Student: The target is a polyketide cyclase from Clostridia: MTPKQYFRQMHSLLISLDFVEDFQIREVSATEDFGYQRLRLNLVGGNMVEMFEYVVREHGRLSTLNYSFHLQAADGTLIKRWDNAPHYPWLKNFPHHLHDGMRNQVLPSVAMTGRKFLKELKRIHGR

The starting design is a 63-residue minibinder: MSRRERMLRAQRAYVLRWLRRWRRLGAEDPYVRKQIRAIEAVLMILGRLLGNPERVREMIRAA

Predicted structure:
């Protein structure tokens, strides 16, 4: 699967989610083996999302080099953000971490992908 | 400049910023070194695709 195919599959998934009101492709750069995109989602209920993912294809496998998955309230208050910027080397599962906006904490996280993040959004905003 | 070239240059700039973030940790930790080498490998491929591998090697050394 190429980066462009992955991004198109992500767009199709977003269209299918009933809690996603609309989304915008803010940035996209995709070549055969490398690519990134930045998406803005408006959720039913007023929450907003920014998704960033840089993906690399090596030996037929697609992996995520870096990401930022940001969920905020309509007023801009952070709810949660998962990212892998290497700022917290003492945390378990470094460099992956979760910013918990409600508690103003940074917590360990498993590695995230766009698909895992959308599953988490569905859990939070579920039918 | 072509659309493809603009896209590759944007990716190179992005990956260079990511390399700098990892290098700020220092190269003492073997895990950090492994991550740095993986990022450098991506930059080298981007350099070849842009037709300027020597320029990318210089950028990597300077980062």
């Amino acid at each position: 699967m190429t980066p462009k195919q992955y991004f198109r599959q992500m767009h199709s998934l977003l269209i299918s989610l009933d809690f996603v009101e609309d989304f915008q492709i803010r940035e996209v750069s995709a070549t055969e083996d490398f690519g990134y995109q930045r998406l803005r989602l408006n959720l039913v209920g007023g929450n907003m999302v920014e998704m960033f993912e840089y993906v690399v294809r090596e030996h037929g496998r697609l992996s995520t080099l870096n990401y930022s998955f940001h969920l905020q309230a309509a007023d801009g208050t952070l709810i949660k953000r998962w990212d892998n910027a290497p700022h917290y080397p003492w945390l378990k599962n470094f460099p992956h971490h979760l910013h918990d906006g409600m508690r103003n904490q940074v917590l360990p996280s498993v590695a995230m992908t766009g698909r895992k993040f959308l599953k988490e959004l569905k859990r939070i905003h579920g039918r | 400049m072509s659309r493809r070239e603009r896209m590759l240059r944007a990716q190179r700039a992005y990956v260079l910023r990511w390399l700098r973030r990892w290098r700020r940790l220092g190269a003492e930790d073997p895990y950090v070194r492994k991550q740095i080498r993986a990022i450098e490998a991506v930059l080298m491929i981007l350099g070849r695709l842009l037709g300027n591998p020597e320029r990318v090697r210089e950028m990597i050394r300077a980062a």

Where do the two meet?

Tutor: Two binder helices lie across a site made of strands and loops. The target's strands contribute F34, Y36, F52, Y54, L65 and N66, among others, and its loops supply residues such as D33, P86, F94 and P95. All structures and outcomes here are computed by comparing predicted interfaces, and none is measured. Each variant is judged against the reference, meaning the best design so far.

Student: What does I45F do, in the binder's second helix?

Tutor: It is predicted to bind far more weakly. I45 rests against the target's F34, but with phenylalanine the complex cannot be placed reliably. Pairing aromatic rings may sound attractive, yet a broad, rigid ring probably fits this spot badly.

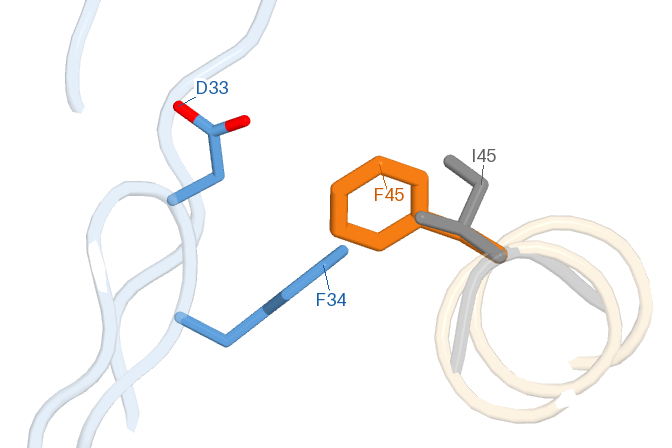
I45F laid onto the starting pose near the target's D33 and F34, with the old side chain gray, the new one orange and target residues blue. Dashes in these pictures mark polar contacts in a single prediction; the text follows the consensus of the predictions, so the two can differ.

Student: And V15A, in the first helix?

Tutor: That variant is a much poorer predicted binder. V15 sits against the target's Y54, and with alanine no dependable binding arrangement emerges. Removing valine's methyl groups may leave a gap beside the ring.

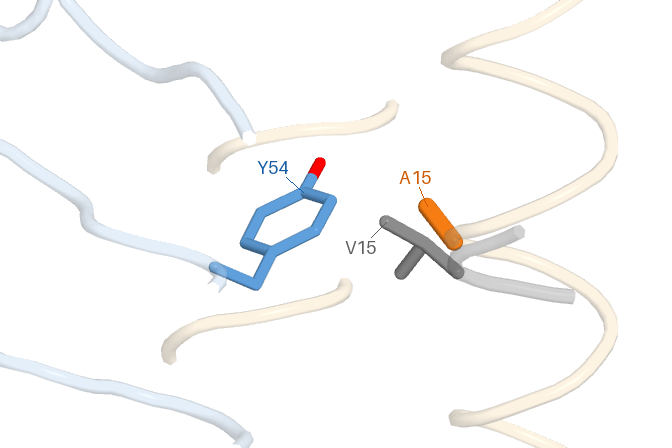
V15A beside the target's Y54.

Student: What about W18L?

Tutor: It is expected to reduce affinity sharply. W18 spans the target's L65, N66, N84, A85 and P86, while the leucine variant has no well-defined position on the target. Leucine is hydrophobic too, but presumably too small to cover what the flat indole ring does.

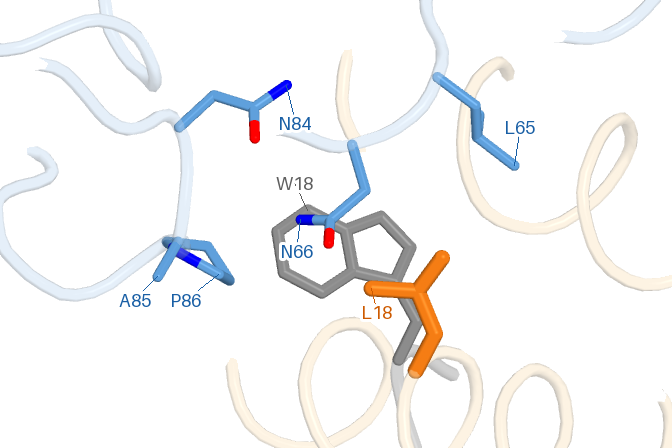
W18L with the target's L65, N66, N84, A85 and P86.

Student: How does R21G fare?

Tutor: It is predicted to bind much more weakly. R21 leans on the target's P86, and the modelled complex becomes uncertain without it. Glycine removes the side chain and also tends to destabilize helices, so either effect could be responsible.

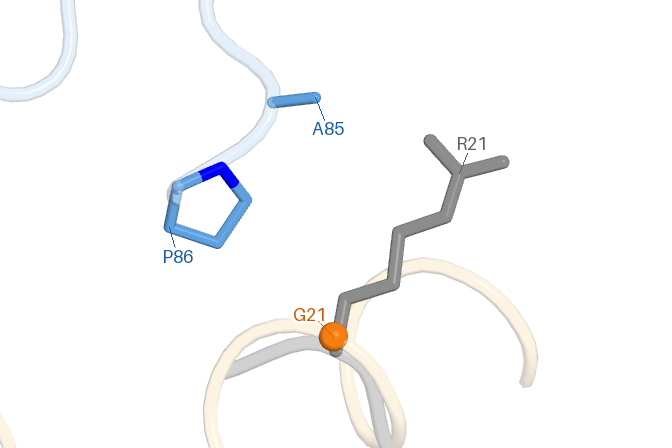
R21G near the target's A85 and P86.

Student: What happens with Y14R?

Tutor: This is a far poorer predicted binder. Y14 lies against the target's F52, Y54 and N66, and hydrogen-bonds to N66. Arginine yields no trustworthy placement, plausibly because a flexible, charged chain is a poor substitute for a ring among aromatic neighbors.

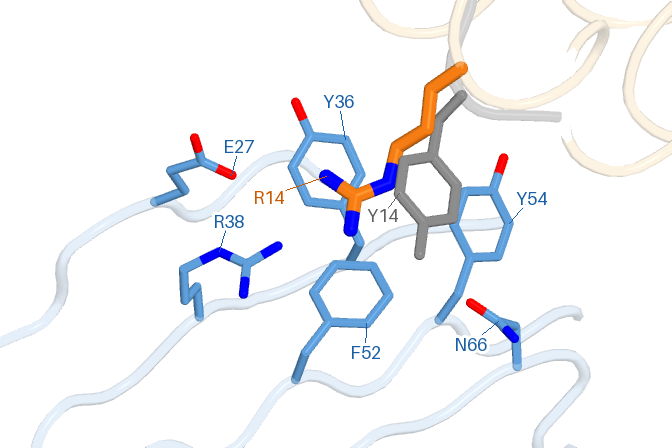
Y14R among the target's E27, Y36, R38, F52, Y54 and N66.

Student: And L25F?

Tutor: Expect a large reduction in affinity. L25 meets the target's P86 and F94, whereas phenylalanine leaves the docking unresolved. The extra bulk may crowd those loops. The starting design is still the reference.

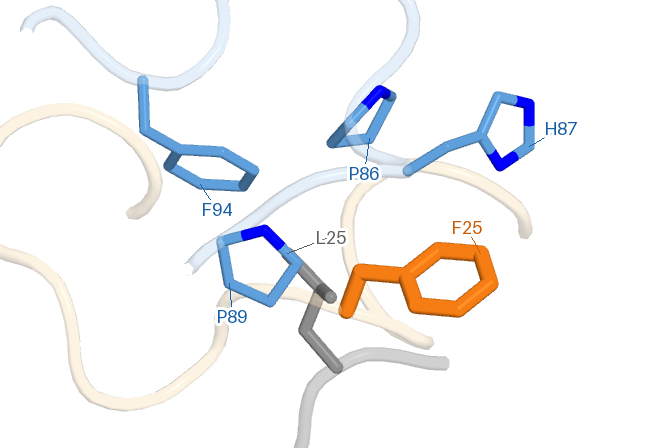
L25F near the target's P86, H87, P89 and F94.

Student: What does A38R do, in the second helix?

Tutor: It is predicted to bind more tightly. A38 has no lasting contact with the target, but arginine reaches across to form a salt bridge with E58, hydrogen-bond to S63 and lie along L65. Its long nonpolar stem and charged tip seem well matched to that mixed surface. This variant becomes the reference.

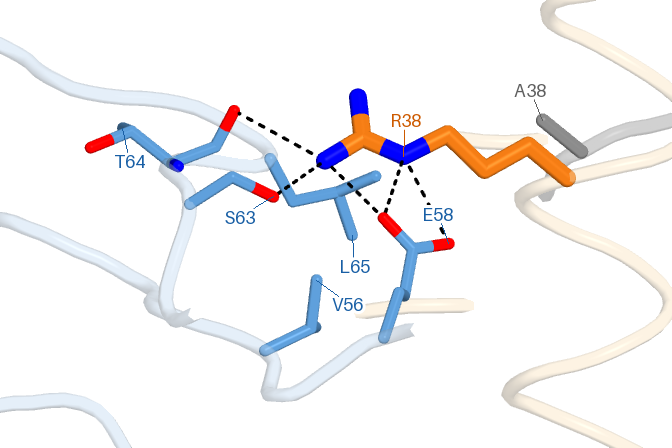
A38R with the target's V56, E58, S63, T64 and L65.

Student: With that arginine in place, what does V15A do?

Tutor: It is a far poorer predicted binder than the reference. Alanine loses hold of the target's Y54, and other contacts go too: the binder's L8 with T31, its Q11 with Y54, and its W18 with L65. That suggests valine helps seat the whole first helix.

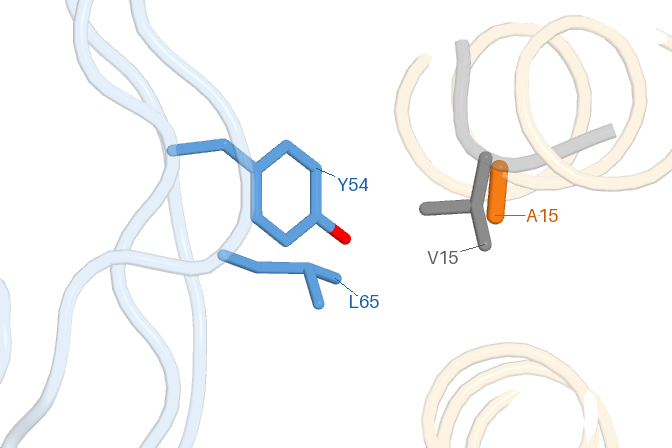
V15A near the target's Y54 and L65.

Student: How about Y14F?

Tutor: Predicted affinity is about the same. Phenylalanine keeps tyrosine's contacts with the target's F52 and Y54 and also touches N66, though the binder's M7 loses a backbone hydrogen bond to S29. Set beside Y14R, this suggests the ring matters more than the hydroxyl. The reference keeps tyrosine.

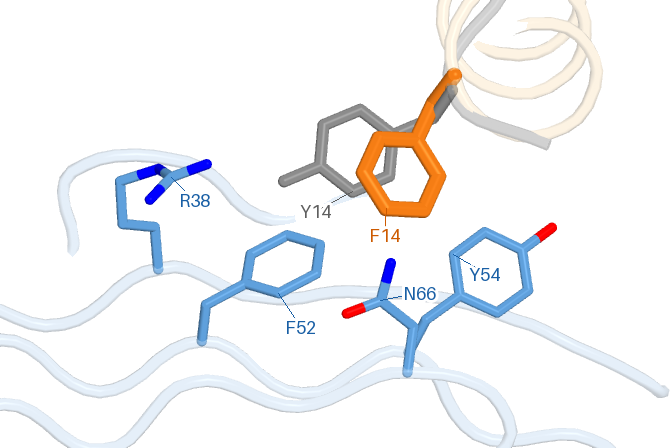
Y14F with the target's R38, F52, Y54 and N66.

Student: And I45R?

Tutor: That substitution is expected to enhance affinity. Arginine preserves isoleucine's contact with the target's F34, while adding a salt bridge to D33 and a hydrogen bond to the backbone of R57. The binder's A10 also picks up the target's Y36, and its L49 picks up F34. Unlike phenylalanine, arginine can bend, which probably lets it cover F34 and still reach polar partners. The reference now carries A38R/I45R.

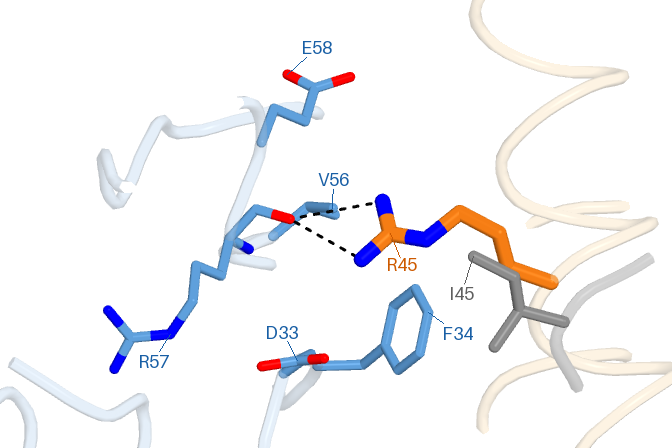
I45R with the target's D33, F34, V56, R57 and E58.

Student: What does V15A do alongside both arginines?

Tutor: It is predicted to bind far more weakly. In this reference V15 touches the target's Y54 and L65, and with alanine there is no convincing model of the complex. The added salt bridges apparently cannot make up for that lost nonpolar contact.

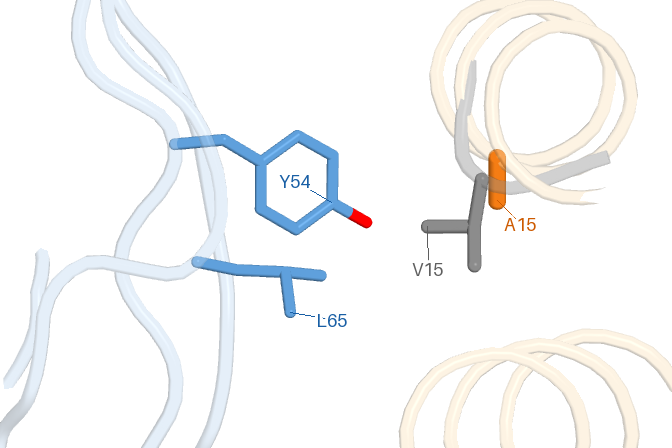
V15A with the target's Y54 and L65.

Student: What about W22Y, in the first helix?

Tutor: The variant is a much poorer predicted binder. W22 covers the target's P86, F94 and P95, but tyrosine retains only P86. Being aromatic seems insufficient here, and the wider indole is probably what bridges these loop residues.

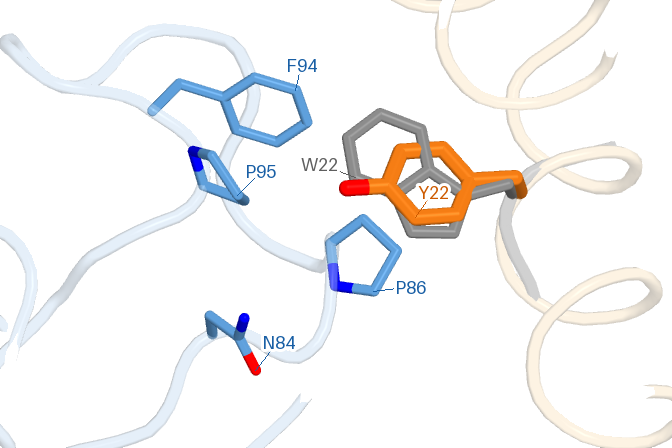
W22Y near the target's N84, P86, F94 and P95.

Student: And D29N, in the loop between the binder's helices?

Tutor: It is a better predicted binder, although neither aspartate nor asparagine makes a persistent contact with the target. Elsewhere, the binder's R45 gains a salt bridge to E58. Its M7 loses side-chain contact with S29, and its Q11 loses a hydrogen bond to the S29 backbone and its packing against Y54. These mixed changes do not clearly explain the gain, though removing a negative charge might subtly alter the loop. The reference becomes D29N/A38R/I45R.

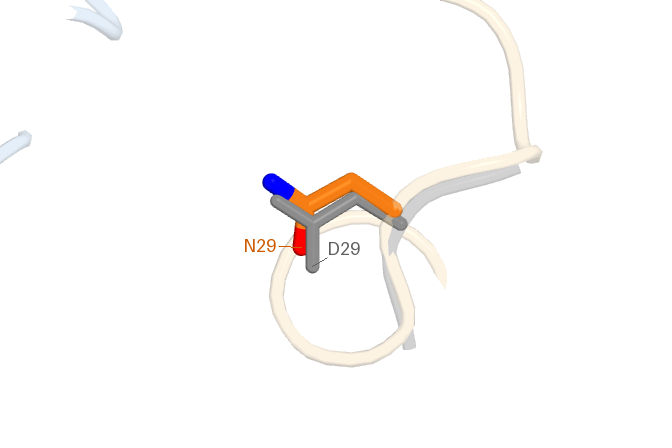
D29N, with no target residue close enough to be drawn.

Student: How does V15A fare on that reference?

Tutor: It is expected to reduce affinity greatly. Valine's contacts with the target's Y54 and L65 shrink to a faint brush with Y54, and the binder's R45 loses its salt bridge to E58. The binder's M7, R38 and V42 gain contacts with S29, the T64 backbone and V56, respectively, but these evidently do not compensate.

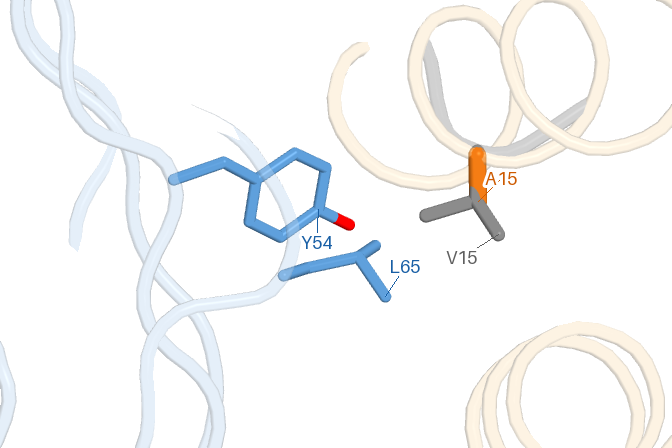
V15A next to the target's Y54 and L65.

Student: What does R21E do?

Tutor: It is predicted to bind about as tightly as the reference. Glutamate still rests on the target's P86 and adds a hydrogen bond to H87, while the binder's Y31 loses touch with P95. Since reversing the charge is tolerated and glycine is not, this position probably needs a helix-friendly side chain that reaches P86, whatever its charge. The reference retains arginine.

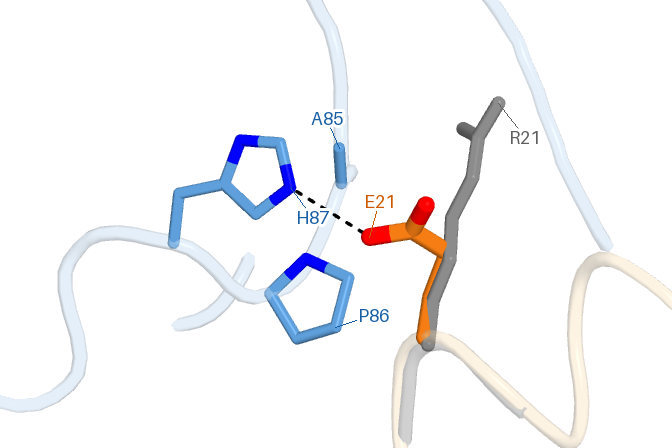
R21E near the target's A85, P86 and H87.

Student: And A10G, in the first helix?

Tutor: Little change in affinity is expected. A10 touches the target's Y36, which glycine only grazes, and the binder's M7 loses its backbone hydrogen bond to S29. Those contacts appear to contribute little, and glycine is tolerated here as it is not at position 21. Alanine stays in the reference.

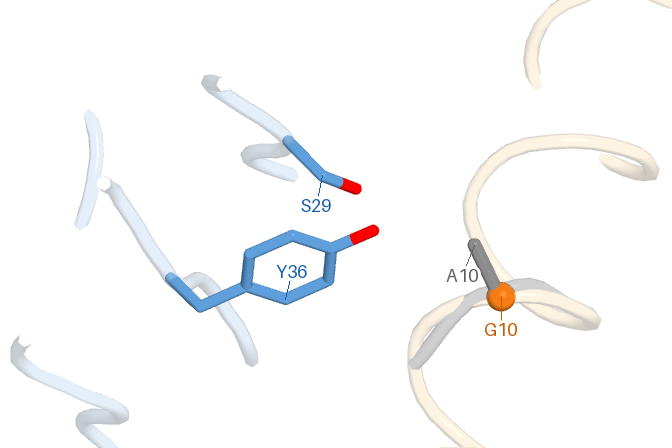
A10G near the target's S29 and Y36.

Student: What about L25V?

Tutor: It is a comparable predicted binder, so the reference keeps leucine. L25 touches the target's P86, P89 and F94, and valine holds on to the prolines while giving up F94. Together with L25F, this suggests the position accepts a smaller side chain more readily than a larger one.

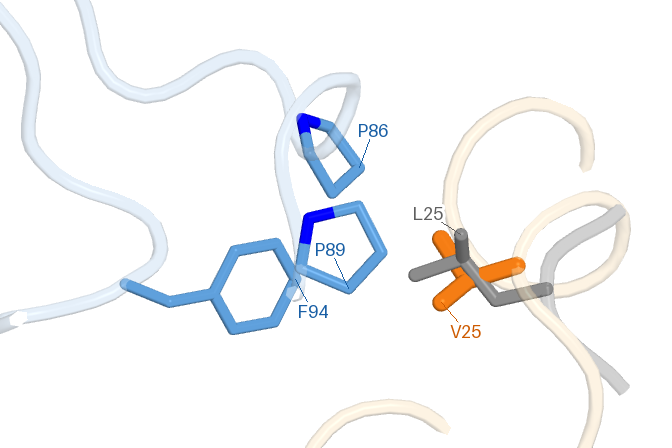
L25V with the target's P86, P89 and F94.

Student: Which design comes out best overall?

Tutor: The one carrying D29N/A38R/I45R, which is a far better predicted binder than the start and has a confidently modelled interface. Its sequence is: MSRRERMLRAQRAYVLRWLRRWRRLGAENPYVRKQIRRIEAVLMRLGRLLGNPERVREMIRAA

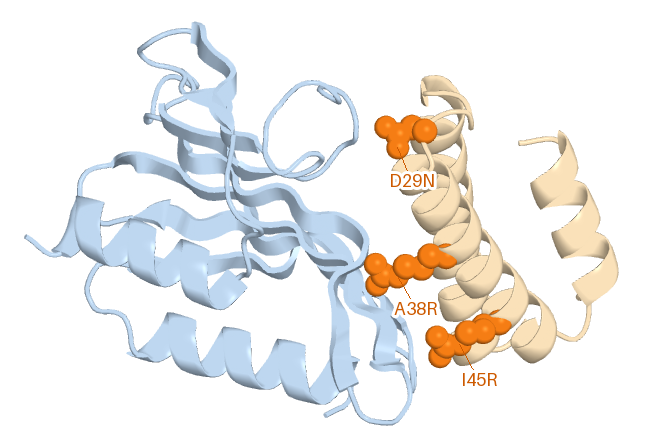
The final complex, with the target pale blue, the binder pale orange and the side chains that differ from the start shown as orange spheres.

Student: So what does this target want from a binder?

Tutor: The predictions favor a closely fitted hydrophobic face on the first helix. That means an aromatic ring at binder position 14 against the target's F52 and Y54, valine at 15 against Y54 and L65, and tryptophans at 18 and 22 over the surface running from L65 through P86 to F94 and P95. Position 21 accepts either charge beside P86, and 25 suits a modest aliphatic side chain.

On the second helix, they favor arginine at 38 and 45, facing the target's D33, E58 and S63. In the final model R45 forms the salt bridges, while R38 hydrogen-bonds to S63. The binder's V42, L46 and L49 join R45 around the target's F34, though no substitution tests those three. Asparagine is preferred to aspartate at binder position 29, for unclear reasons.

The predictions argue against shrinking the binder's V15, W18 or W22, putting arginine at 14 or glycine at 21, and placing phenylalanine at 25 or 45. They favor keeping the nonpolar fit intact and adding long, positively charged side chains where the target's acidic residues are within reach.